Substitutions in an antibody Fv against a bacterial transcriptional regulator

The target is a bacterial transcriptional regulator: MTGSAVSKRIGKRIRQIRGGKSISQEDLAGDAGLNRAYVGYIERGERNPSTETLARIAKALKVPLQKLFE

The starting Fv, with VH and VL each numbered sequentially: VH: QVQLKESGPGLVAPSQSLSITCTVSGFPLSKMDVHWVRQPPGKGLEWLGIIMGRGRTSYDSALMSRLSISKDNSKSQVFLKMNSLQSTDTAMYYCASDENDDDYSLAYWGQGTLVTVSA VL: DVLMTQTPLSLPVSLGDQASISCRSSQILDDDKESPFLEWYLQKPGQSPKLLIYKISERASGVPDRFSGSGSGTDFTLKISGVEAEDLGVYYCFQSLLWPATFGGGTQLEIK

Predicted structure:
Amino acid sequence: MTGSAVSKRIGKRIRQIRGGKSISQEDLAGDAGLNRAYVGYIERGERNPSTETLARIAKALKVPLQKLFE
Amino acid sequence: QVQLKESGPGLVAPSQSLSITCTVSGFPLSKMDVHWVRQPPGKGLEWLGIIMGRGRTSYDSALMSRLSISKDNSKSQVFLKMNSLQSTDTAMYYCASDENDDDYSLAYWGQGTLVTVSA
Amino acid sequence: DVLMTQTPLSLPVSLGDQASISCRSSQILDDDKESPFLEWYLQKPGQSPKLLIYKISERASGVPDRFSGSGSGTDFTLKISGVEAEDLGVYYCFQSLLWPATFGGGTQLEIK
């Protein structure tokens, strides 16, 4: 799946939260235990990440998982 | 074209430290993820760790207490250091990379350098 | 950590046969069918590994179309239709989605 409106919205929200905390994609990936390129795909809405992946990202960003959907 | 070449000590005594240098050409090291992989003689490939463009690292869980990866972007060199060597650390050591985030893979490999740990 | 289990460990073939190599991960690598971080490598004796397949099913540059990859979830397969002498060596699957990245144990393709 190359992206949906929901995937693009989640990705944009992740990028916004990460940028607001001055966290690089590389650091987010490292803290979440994920490949850096995959974080990039997610932020661009090019992947539909699993709930577990989203939970890892939220934990690394230190926000509740629900924040990624707002 | 991206090229990688490993340079290491060859023979090392047990309990000593290993240092291997990976020299990269054809693409800026500051924008690359560089992986280290080893292969004991007659055995399979083992992933050791990665250093990313901004210098963040991640390591194999079993080796992380003995292993460090660093780099010097201005010299286009990545360094692997492993402490407390044992005979089971005898292996061919490779660095590997790609410059393409869209088709992320280990497209480029060095030729490898053999490290033998022997008394 | 993700364990990648390859079968068989050794695969004797006659030239022209079809070969099939299995790789199973201990965790789901991606919820989508399009994991970009599942790859196959071929290593010939005395050589560095060479990228063969990436993104589960995409052939690397210069790789003949007799090589095909497939799979999703935890089960992945490399197929070689019409094995040629240049295909002999050890095949490894590799995941790099979840750190630490991990290789399968390898499958030796050899003439019977």
């Amino acid at each position: 799946m190359t992206g949906s409106a929901v995937s693009k919205r989640i990705g944009k929200r992740i990028r916004q939260i990460r940028g607001g905390k001055s966290i690089s994609q590389e650091d987010l990936a490292g803290d979440a235990g994920l490949n850096r390129a995959y974080v990039g795909y997610i932020e661009r809405g090019e992947r539909n990440p699993s709930t577990e992946t989203l939970a890892r990202i939220a934990k690394a960003l230190k926000v509740p998982l629900q924040k990624l959907f707002e | 074209q991206v090229q990688l070449k490993e340079s290491g000590p060859g023979l090392v005594a047990p309990s000593q430290s290993l240092s291997i240098t990976c020299t990269v050409s054809g693409f800026p090291l500051s924008k690359m993820d560089v992986h280290w992989v080893r292969q004991p003689p007659g055995k399979g490939l083992e992933w050791l760790g990665i250093i990313m463009g901004r210098g963040r690292t991640s390591y194999d869980s079993a080796l992380m207490s003995r292993l460090s990866i660093s780099k010097d972007n201005s010299k286009s060199q990545v360094f692997l250091k492993m402490n407390s060597l044992q005979s089971t650390d005898t292996a061919m050591y490779y660095c590997a990379s790609d410059e393409n985030d869209d088709d992320y893979s280990l497209a480029y490999w060095g030729q490898g350098t053999l490290v033998t740990v022997s008394a | 950590d993700v364990l990648m289990t390859q079968t068989p460990l050794s695969l004797p073939v006659s030239l022209g046969d079809q070969a099939s190599i299995s790789c199973r991960s201990s965790q789901i690598l991606d919820d989508d069918k399009e994991s970009p971080f599942l790859e196959w490598y071929l290593q010939k004796p005395g050589q560095s590994p060479k990228l063969l397949i990436y993104k589960i099913s995409e052939r690397a540059s210069g790789v003949p179309d007799r090589f095909s990859g497939s799979g999703s979830g935890t089960d992945f397969t490399l197929k070689i239709s019409g094995v040629e002498a240049e295909d002999l060596g050890v095949y490894y699957c590799f995941q790099s989605l979840l750190w630490p990245a991990t290789f399968g144990g390898g499958t030796q393709l050899e003439i019977k």

All structures and binding changes here are computed predictions, unconfirmed by measurement.

Step 1 makes VH R54K/G55A and VL L97D in the starting design, our reference. Both VH residues hydrogen-bond through their backbones to target E26, while VL L97 pairs backbones with target N35 and rests against Y38. The set is predicted to be strongly detrimental to binding. No reliable complex emerges, so we can only suspect that the loop needs glycine's flexibility, or that aspartate suits the tyrosine ring poorly.

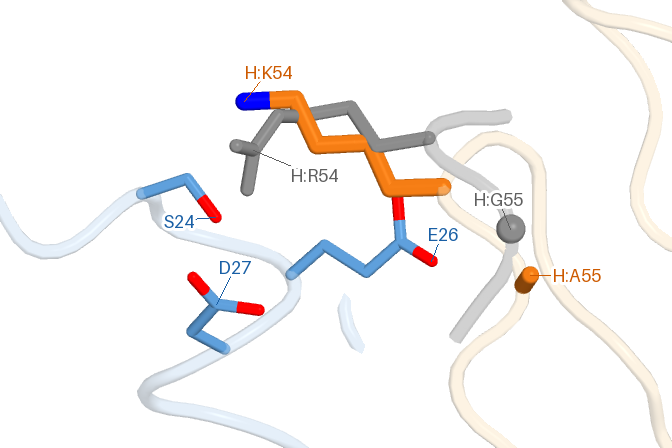
VH R54K/G55A near target S24, E26 and D27, with old side chains gray, new ones orange and target residues blue. The close-ups each come from a single predicted structure, whose polar contacts are dashed; the text follows the consensus of the predictions, so the two can differ.

Step 2 tries VH R54K/G55N, again at target E26, with VL D32K, whose aspartate touches target N48 and bonds to its backbone. Predicted affinity is severely compromised. VH K54 still touches E26, but VH 53 through 56 all lose their backbone bonds to it, and VL K32 only grazes target G3. Disruption of that cradle around the glutamate is the likely cost.

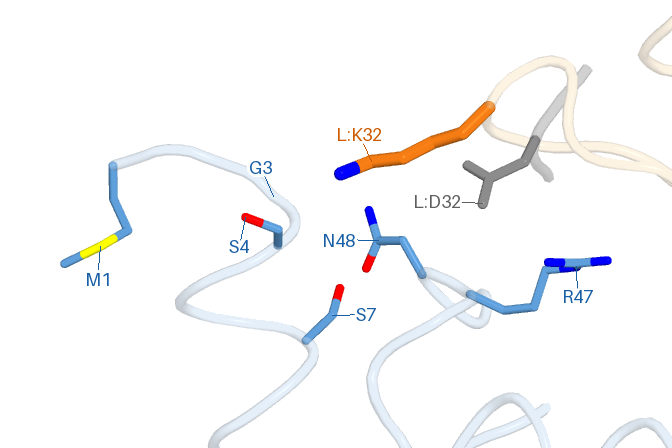
VL D32K with target G3, R47 and N48.

Step 3 combines VH R54Y/Y104F with VL D32A. The original residues meet, respectively, target E26, the N35 and A37 pair, and N48. Carrying these substitutions, the binder is greatly impaired in modelled binding. VH F104 has no stable contact, VL A32 shifts to target R47, and although VH Y54 bonds to the E26 backbone, VH M52, G53 and R56 each lose an E26 contact. A loosened cradle may again be responsible.

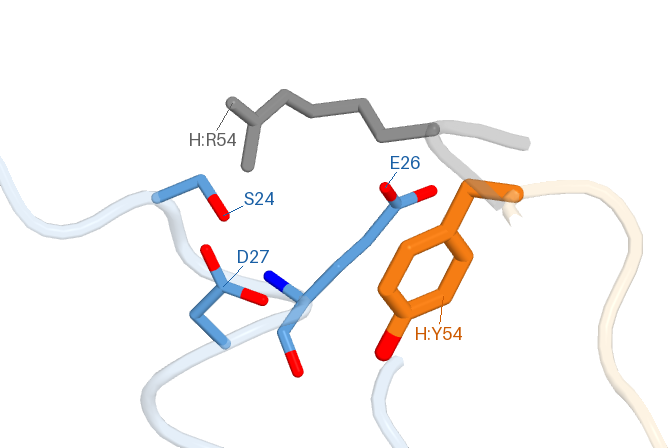
VH R54Y beside target S24, E26 and D27.

Step 4 is VH D33Y/G53F with VL F37S. VH D33 forms a salt bridge with target R36, VH G53 bonds to E26, and VL F37 lies against target N35, A37, Y38 and Y41. Once these changes are made, the predicted interaction is badly undermined. There is no trustworthy structure to inspect, though serine could hardly cover the surface the phenyl ring does.

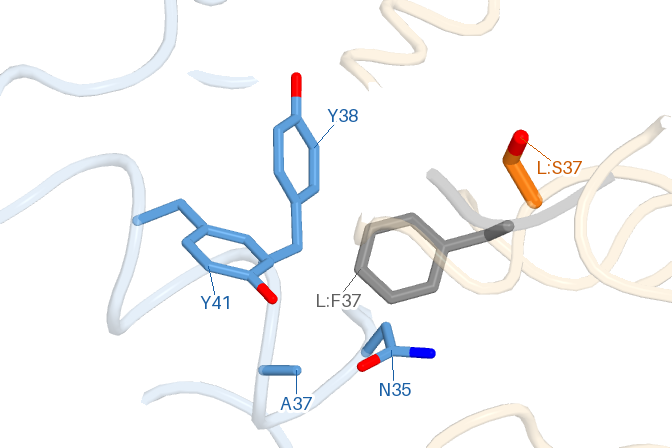
VL F37S among target N35, A37, Y38 and Y41.

Step 5 introduces VH G53S and VL D32T/L97A, at positions touching target E26, N48 and Y38 respectively. The computed affinity trails far behind that of the reference. VH S53 bonds to E26 and VH D102 gains a salt bridge to target R36, but VL T32 gives up N48, and VL A97 keeps only its backbone pairing with target N35. The VL losses may outweigh the gain.

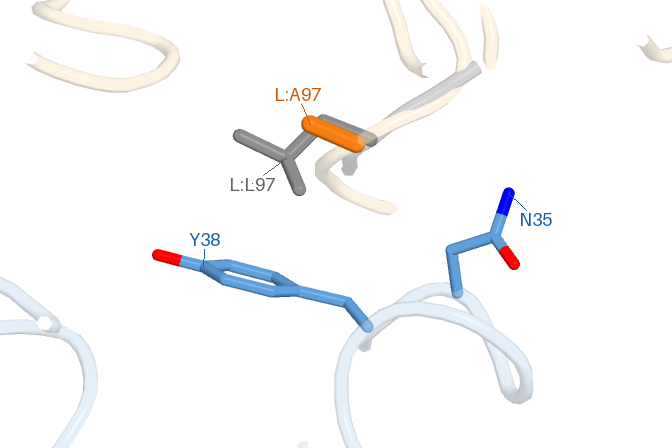
VL L97A beside target N35 and Y38.

Step 6 makes VH Y104V and VL S96N/L97P. All three original residues contact target N35, with the tyrosine also on A37 and the leucine on Y38. Affinity is expected to stay about where it is, and the reference stands. VH V104 loses contact, but both VL backbone bonds survive, proline covers Y38, and VL L98 and W99 gain contacts with target R56. The VH tyrosine seems dispensable in this combination.

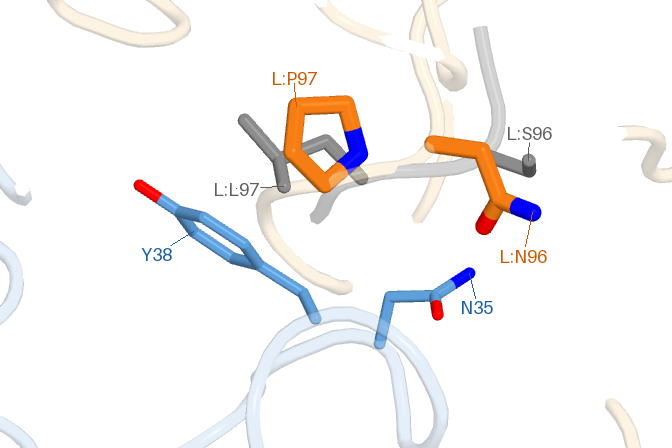
VL S96N/L97P with target N35 and Y38.

Step 7 tries VH M52W and VL P36T/S96Q. The methionine leans on target E26, the proline on Y41, and the serine's backbone bonds to N35. For predicted binding, the combination is highly detrimental. The Fv cannot be placed with confidence; tryptophan might crowd the E26 site, but its effect is not isolated.

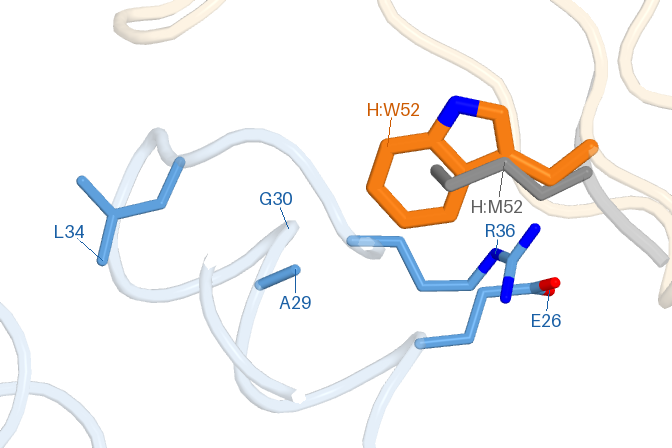
VH M52W near target E26, L34 and R36.

Step 8 brings VH R54H/R56L and VL L98W. Both arginines hold target E26, and VH R56 also touches G30 and forms salt bridges with D27 and D31. VL L98 only brushes target G33, L34 and R56. Modelled affinity is heavily compromised. No dependable pose results, but leucine plainly cannot supply the charge that complements this acidic helix.

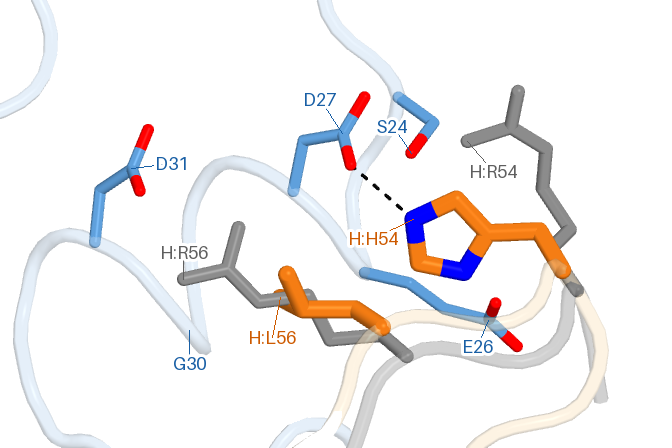
VH R54H/R56L facing target E26, D27, G30 and D31.

Step 9 is VH M52Q/R56Y with VL P36T, replacing residues that contact target E26, the neighboring aspartates and Y41. With these, the binder is predicted to be much impaired relative to the reference. The geometry is uncertain, and losing the arginine's salt bridges is again a plausible contributor.

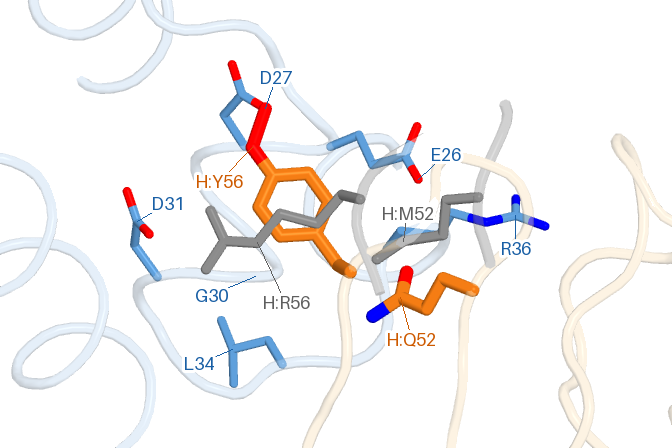
VH M52Q/R56Y with target E26, D27, D31 and R36.

Step 10 pairs VH D102E with VL F37E/S96K. The aspartate's backbone bonds to target Y41, the serine's to N35, and the phenylalanine spans both along with A37 and Y38. Once they are replaced, the computed interaction is severely undermined. No pose is convincing, though two new charges beside a partly aromatic surface are probably costly to desolvate.

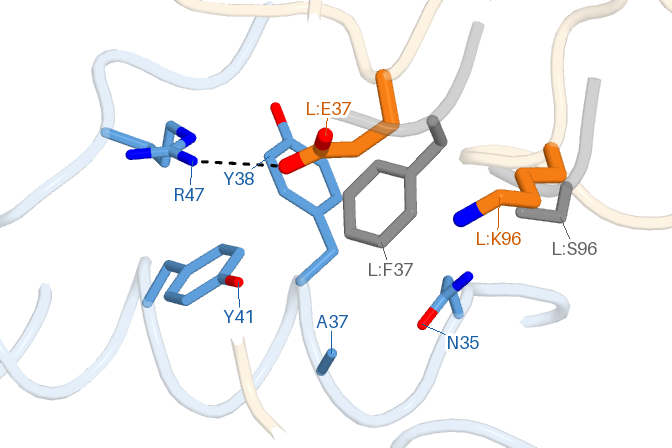
VL F37E/S96K near target N35, Y38, Y41 and R47.

Step 11 makes VH R56I and VL D32G/F37L, at the target's acidic helix, N48 and the Y38 surface respectively. The predicted affinity falls well short of the reference. Without a reliable model I cannot apportion the loss, but this is another uncharged replacement for the arginine.

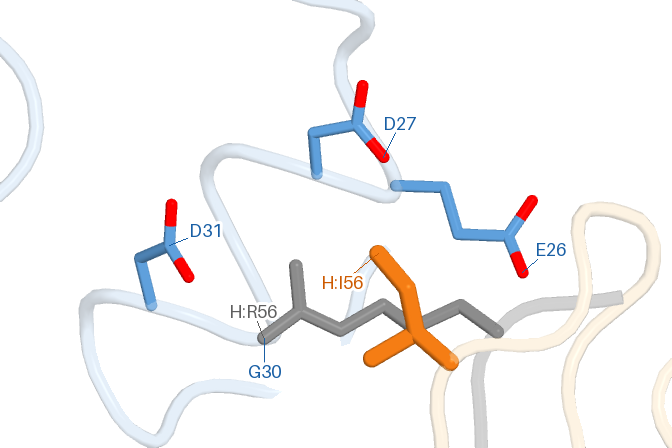
VH R56I opposite target E26, D27, G30 and D31.

Step 12 tries VH G55P/R56L, where both backbones bond to target E26, and VL L97T, where leucine meets target N35 and Y38. Affinity is expected to decrease sharply. The new contacts cannot be trusted, but proline has no amide hydrogen to offer E26 and leucine has no charge, so both are suspects.

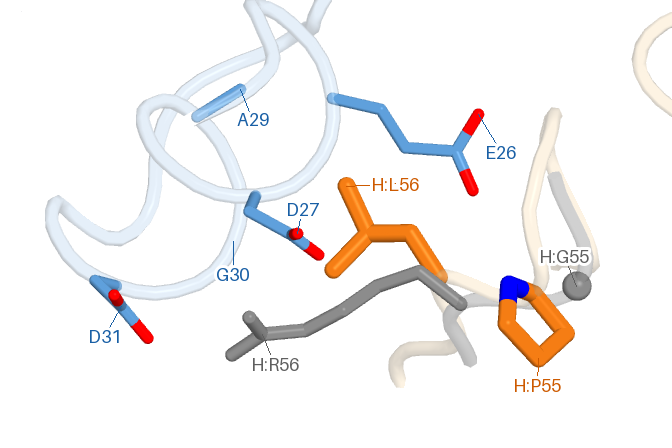
VH G55P/R56L laid onto the reference pose, near target E26, D27 and D31.

Step 13 combines VH D33Y with VL L98H/W99D. The aspartate pairs with target R36, the leucine is peripheral, and the tryptophan covers target G33, L34 and N35, bonding to the first two backbones. The set is predicted to be detrimental to binding. VH Y33 hydrogen-bonds to R36 and VL H98 to target R56, while VL D99 retains only G33, and packing on target A37 and Y41 thins. The lost salt bridge or the carboxylate at VL 99 could be to blame.

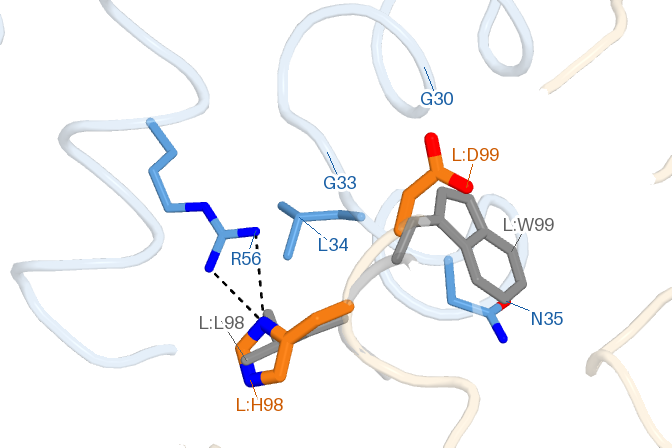
VL L98H/W99D with target G33, L34, N35 and R56.

Step 14 introduces VH D101T and VL D31K/W99M. VH D101 forms a salt bridge with target R36 and a backbone bond to Y41, VL D31 skims target S50, and VL W99 covers G33 through N35. Predicted affinity is improved, and this variant becomes the reference. VL K31 settles against S50, VL M99 keeps the G33 contacts, and VL S96 adds a bond to N35. However, VH T101 disengages, VL D30 and E34 lose bonds, and VH D33 approaches the like-charged target E26. The contacts do not readily explain the gain.

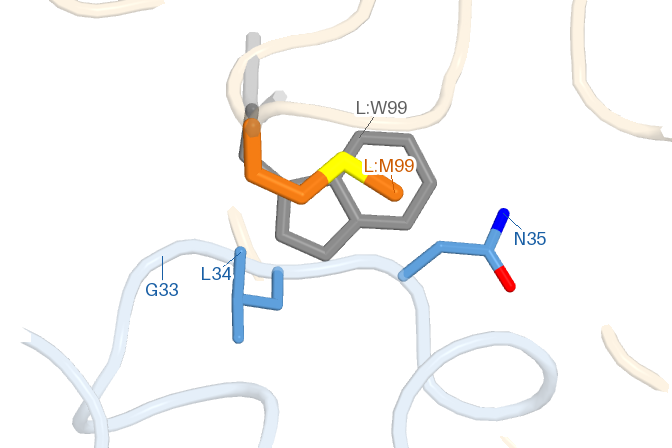
VL W99M beside target G33, L34 and N35.

Step 15 adds VH K31D/D102E and VL D30S. Of these, only VH D102 engages steadily in the new reference, bridging target R36 and R44 and touching A37 and Y41. Carrying them, the binder is essentially unchanged in predicted binding, so they are not kept. VH E102 holds R44, A37 and the Y41 bond but not R36, and VL contacts with target S50 and N48 lapse. These interactions appear to have some slack.

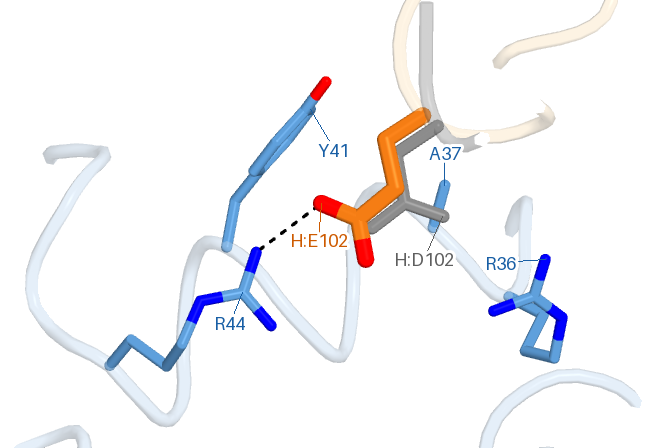
VH D102E among target R36, A37, Y41 and R44.

Step 16 is VH R56T with VL P36T/F37Y. The arginine bridges target D27 and D31, the proline touches Y41, and the phenylalanine covers N35, A37, Y38 and Y41. Once these are changed, the modelled interaction is undermined. VH T56 hydrogen-bonds to target E26 and D27 but forms no salt bridges, VL T36 disengages, and VL Y37 keeps only N35 and Y38. Neutral hydrogen bonds probably replace the charge incompletely, though the VL changes may also count.

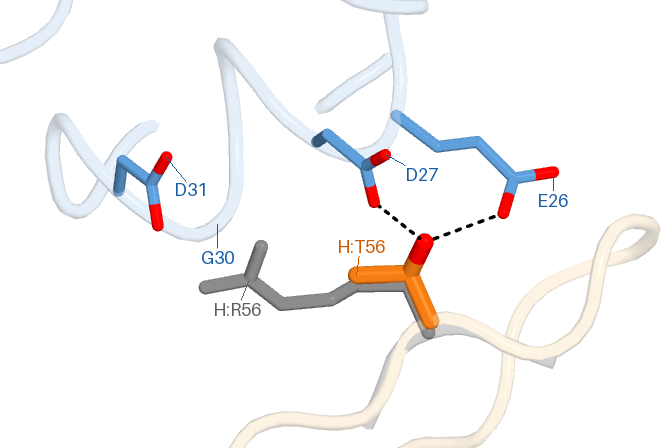
VH R56T facing target E26, D27, G30 and D31.

Step 17 makes VH G53P/D102E and VL S96Q. The glycine bonds to target E26, the aspartate bridges R36 and R44, and the serine bonds to N35. The predicted affinity exceeds that of the reference, and the substitutions are kept. VH P53 trades its E26 bond for packing against R36, VH E102 only grazes target Y41 and R44, and VL Q96 preserves the N35 bonds. VL E34 engages target R47 and N48 as VL K31 and D32 lose contacts, and VH D33 no longer crowds E26. Relieved repulsion and a stiffer loop may help, but no substitution can take sole credit.

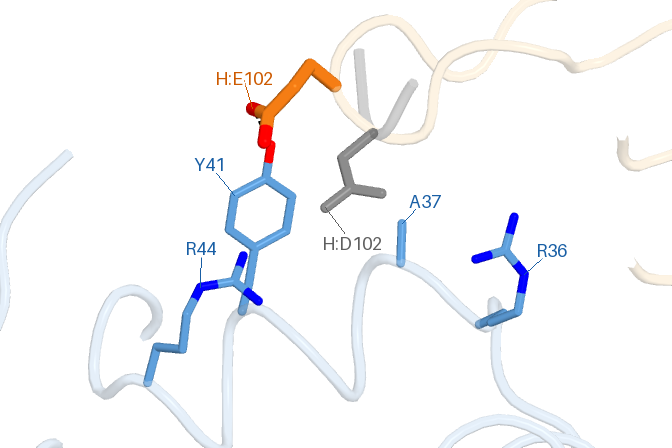
VH D102E with target R36, A37, Y41 and R44.

The best design carries steps 14 and 17, VH G53P/D101T/D102E and VL D31K/S96Q/W99M, and is predicted to bind far better than the start: VH: QVQLKESGPGLVAPSQSLSITCTVSGFPLSKMDVHWVRQPPGKGLEWLGIIMPRGRTSYDSALMSRLSISKDNSKSQVFLKMNSLQSTDTAMYYCASDENTEDYSLAYWGQGTLVTVSA VL: DVLMTQTPLSLPVSLGDQASISCRSSQILDKDKESPFLEWYLQKPGQSPKLLIYKISERASGVPDRFSGSGSGTDFTLKISGVEAEDLGVYYCFQQLLMPATFGGGTQLEIK

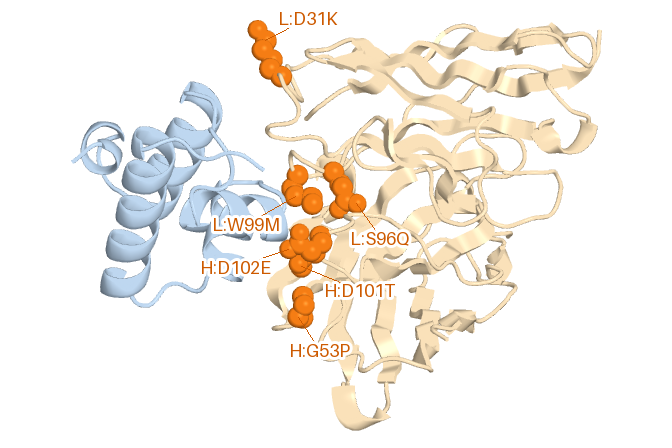
The final complex, with the target pale blue, the binder pale orange and side chains that differ from the start as orange spheres.

The predictions favor a binder that meets the target's acidic helix with both backbone and charge: the backbones of VH 54 and 56 on E26, and arginine at VH 56 for D27 and D31. Every variant replacing VH R54, G55 or R56 fares worse, although always alongside other substitutions. Nearby, target R36 is served by aspartate at VH 33 and by modest nonpolar side chains, VH M52 and P53.

In VL, they favor phenylalanine at 37 and a nonpolar residue at 97 against target Y38, a neutral polar residue at 96 for target N35, and backbone pairing from 97 and 99 to target N35 and G33, with methionine sufficient at 99. VH 101, 102 and 104 appear more forgiving. The combinations that fare badly suggest avoiding charges at VL 37, 96, 97 and 99, aromatic bulk at VH 33 and 52 through 54, and anything that dismantles the cradle around target E26.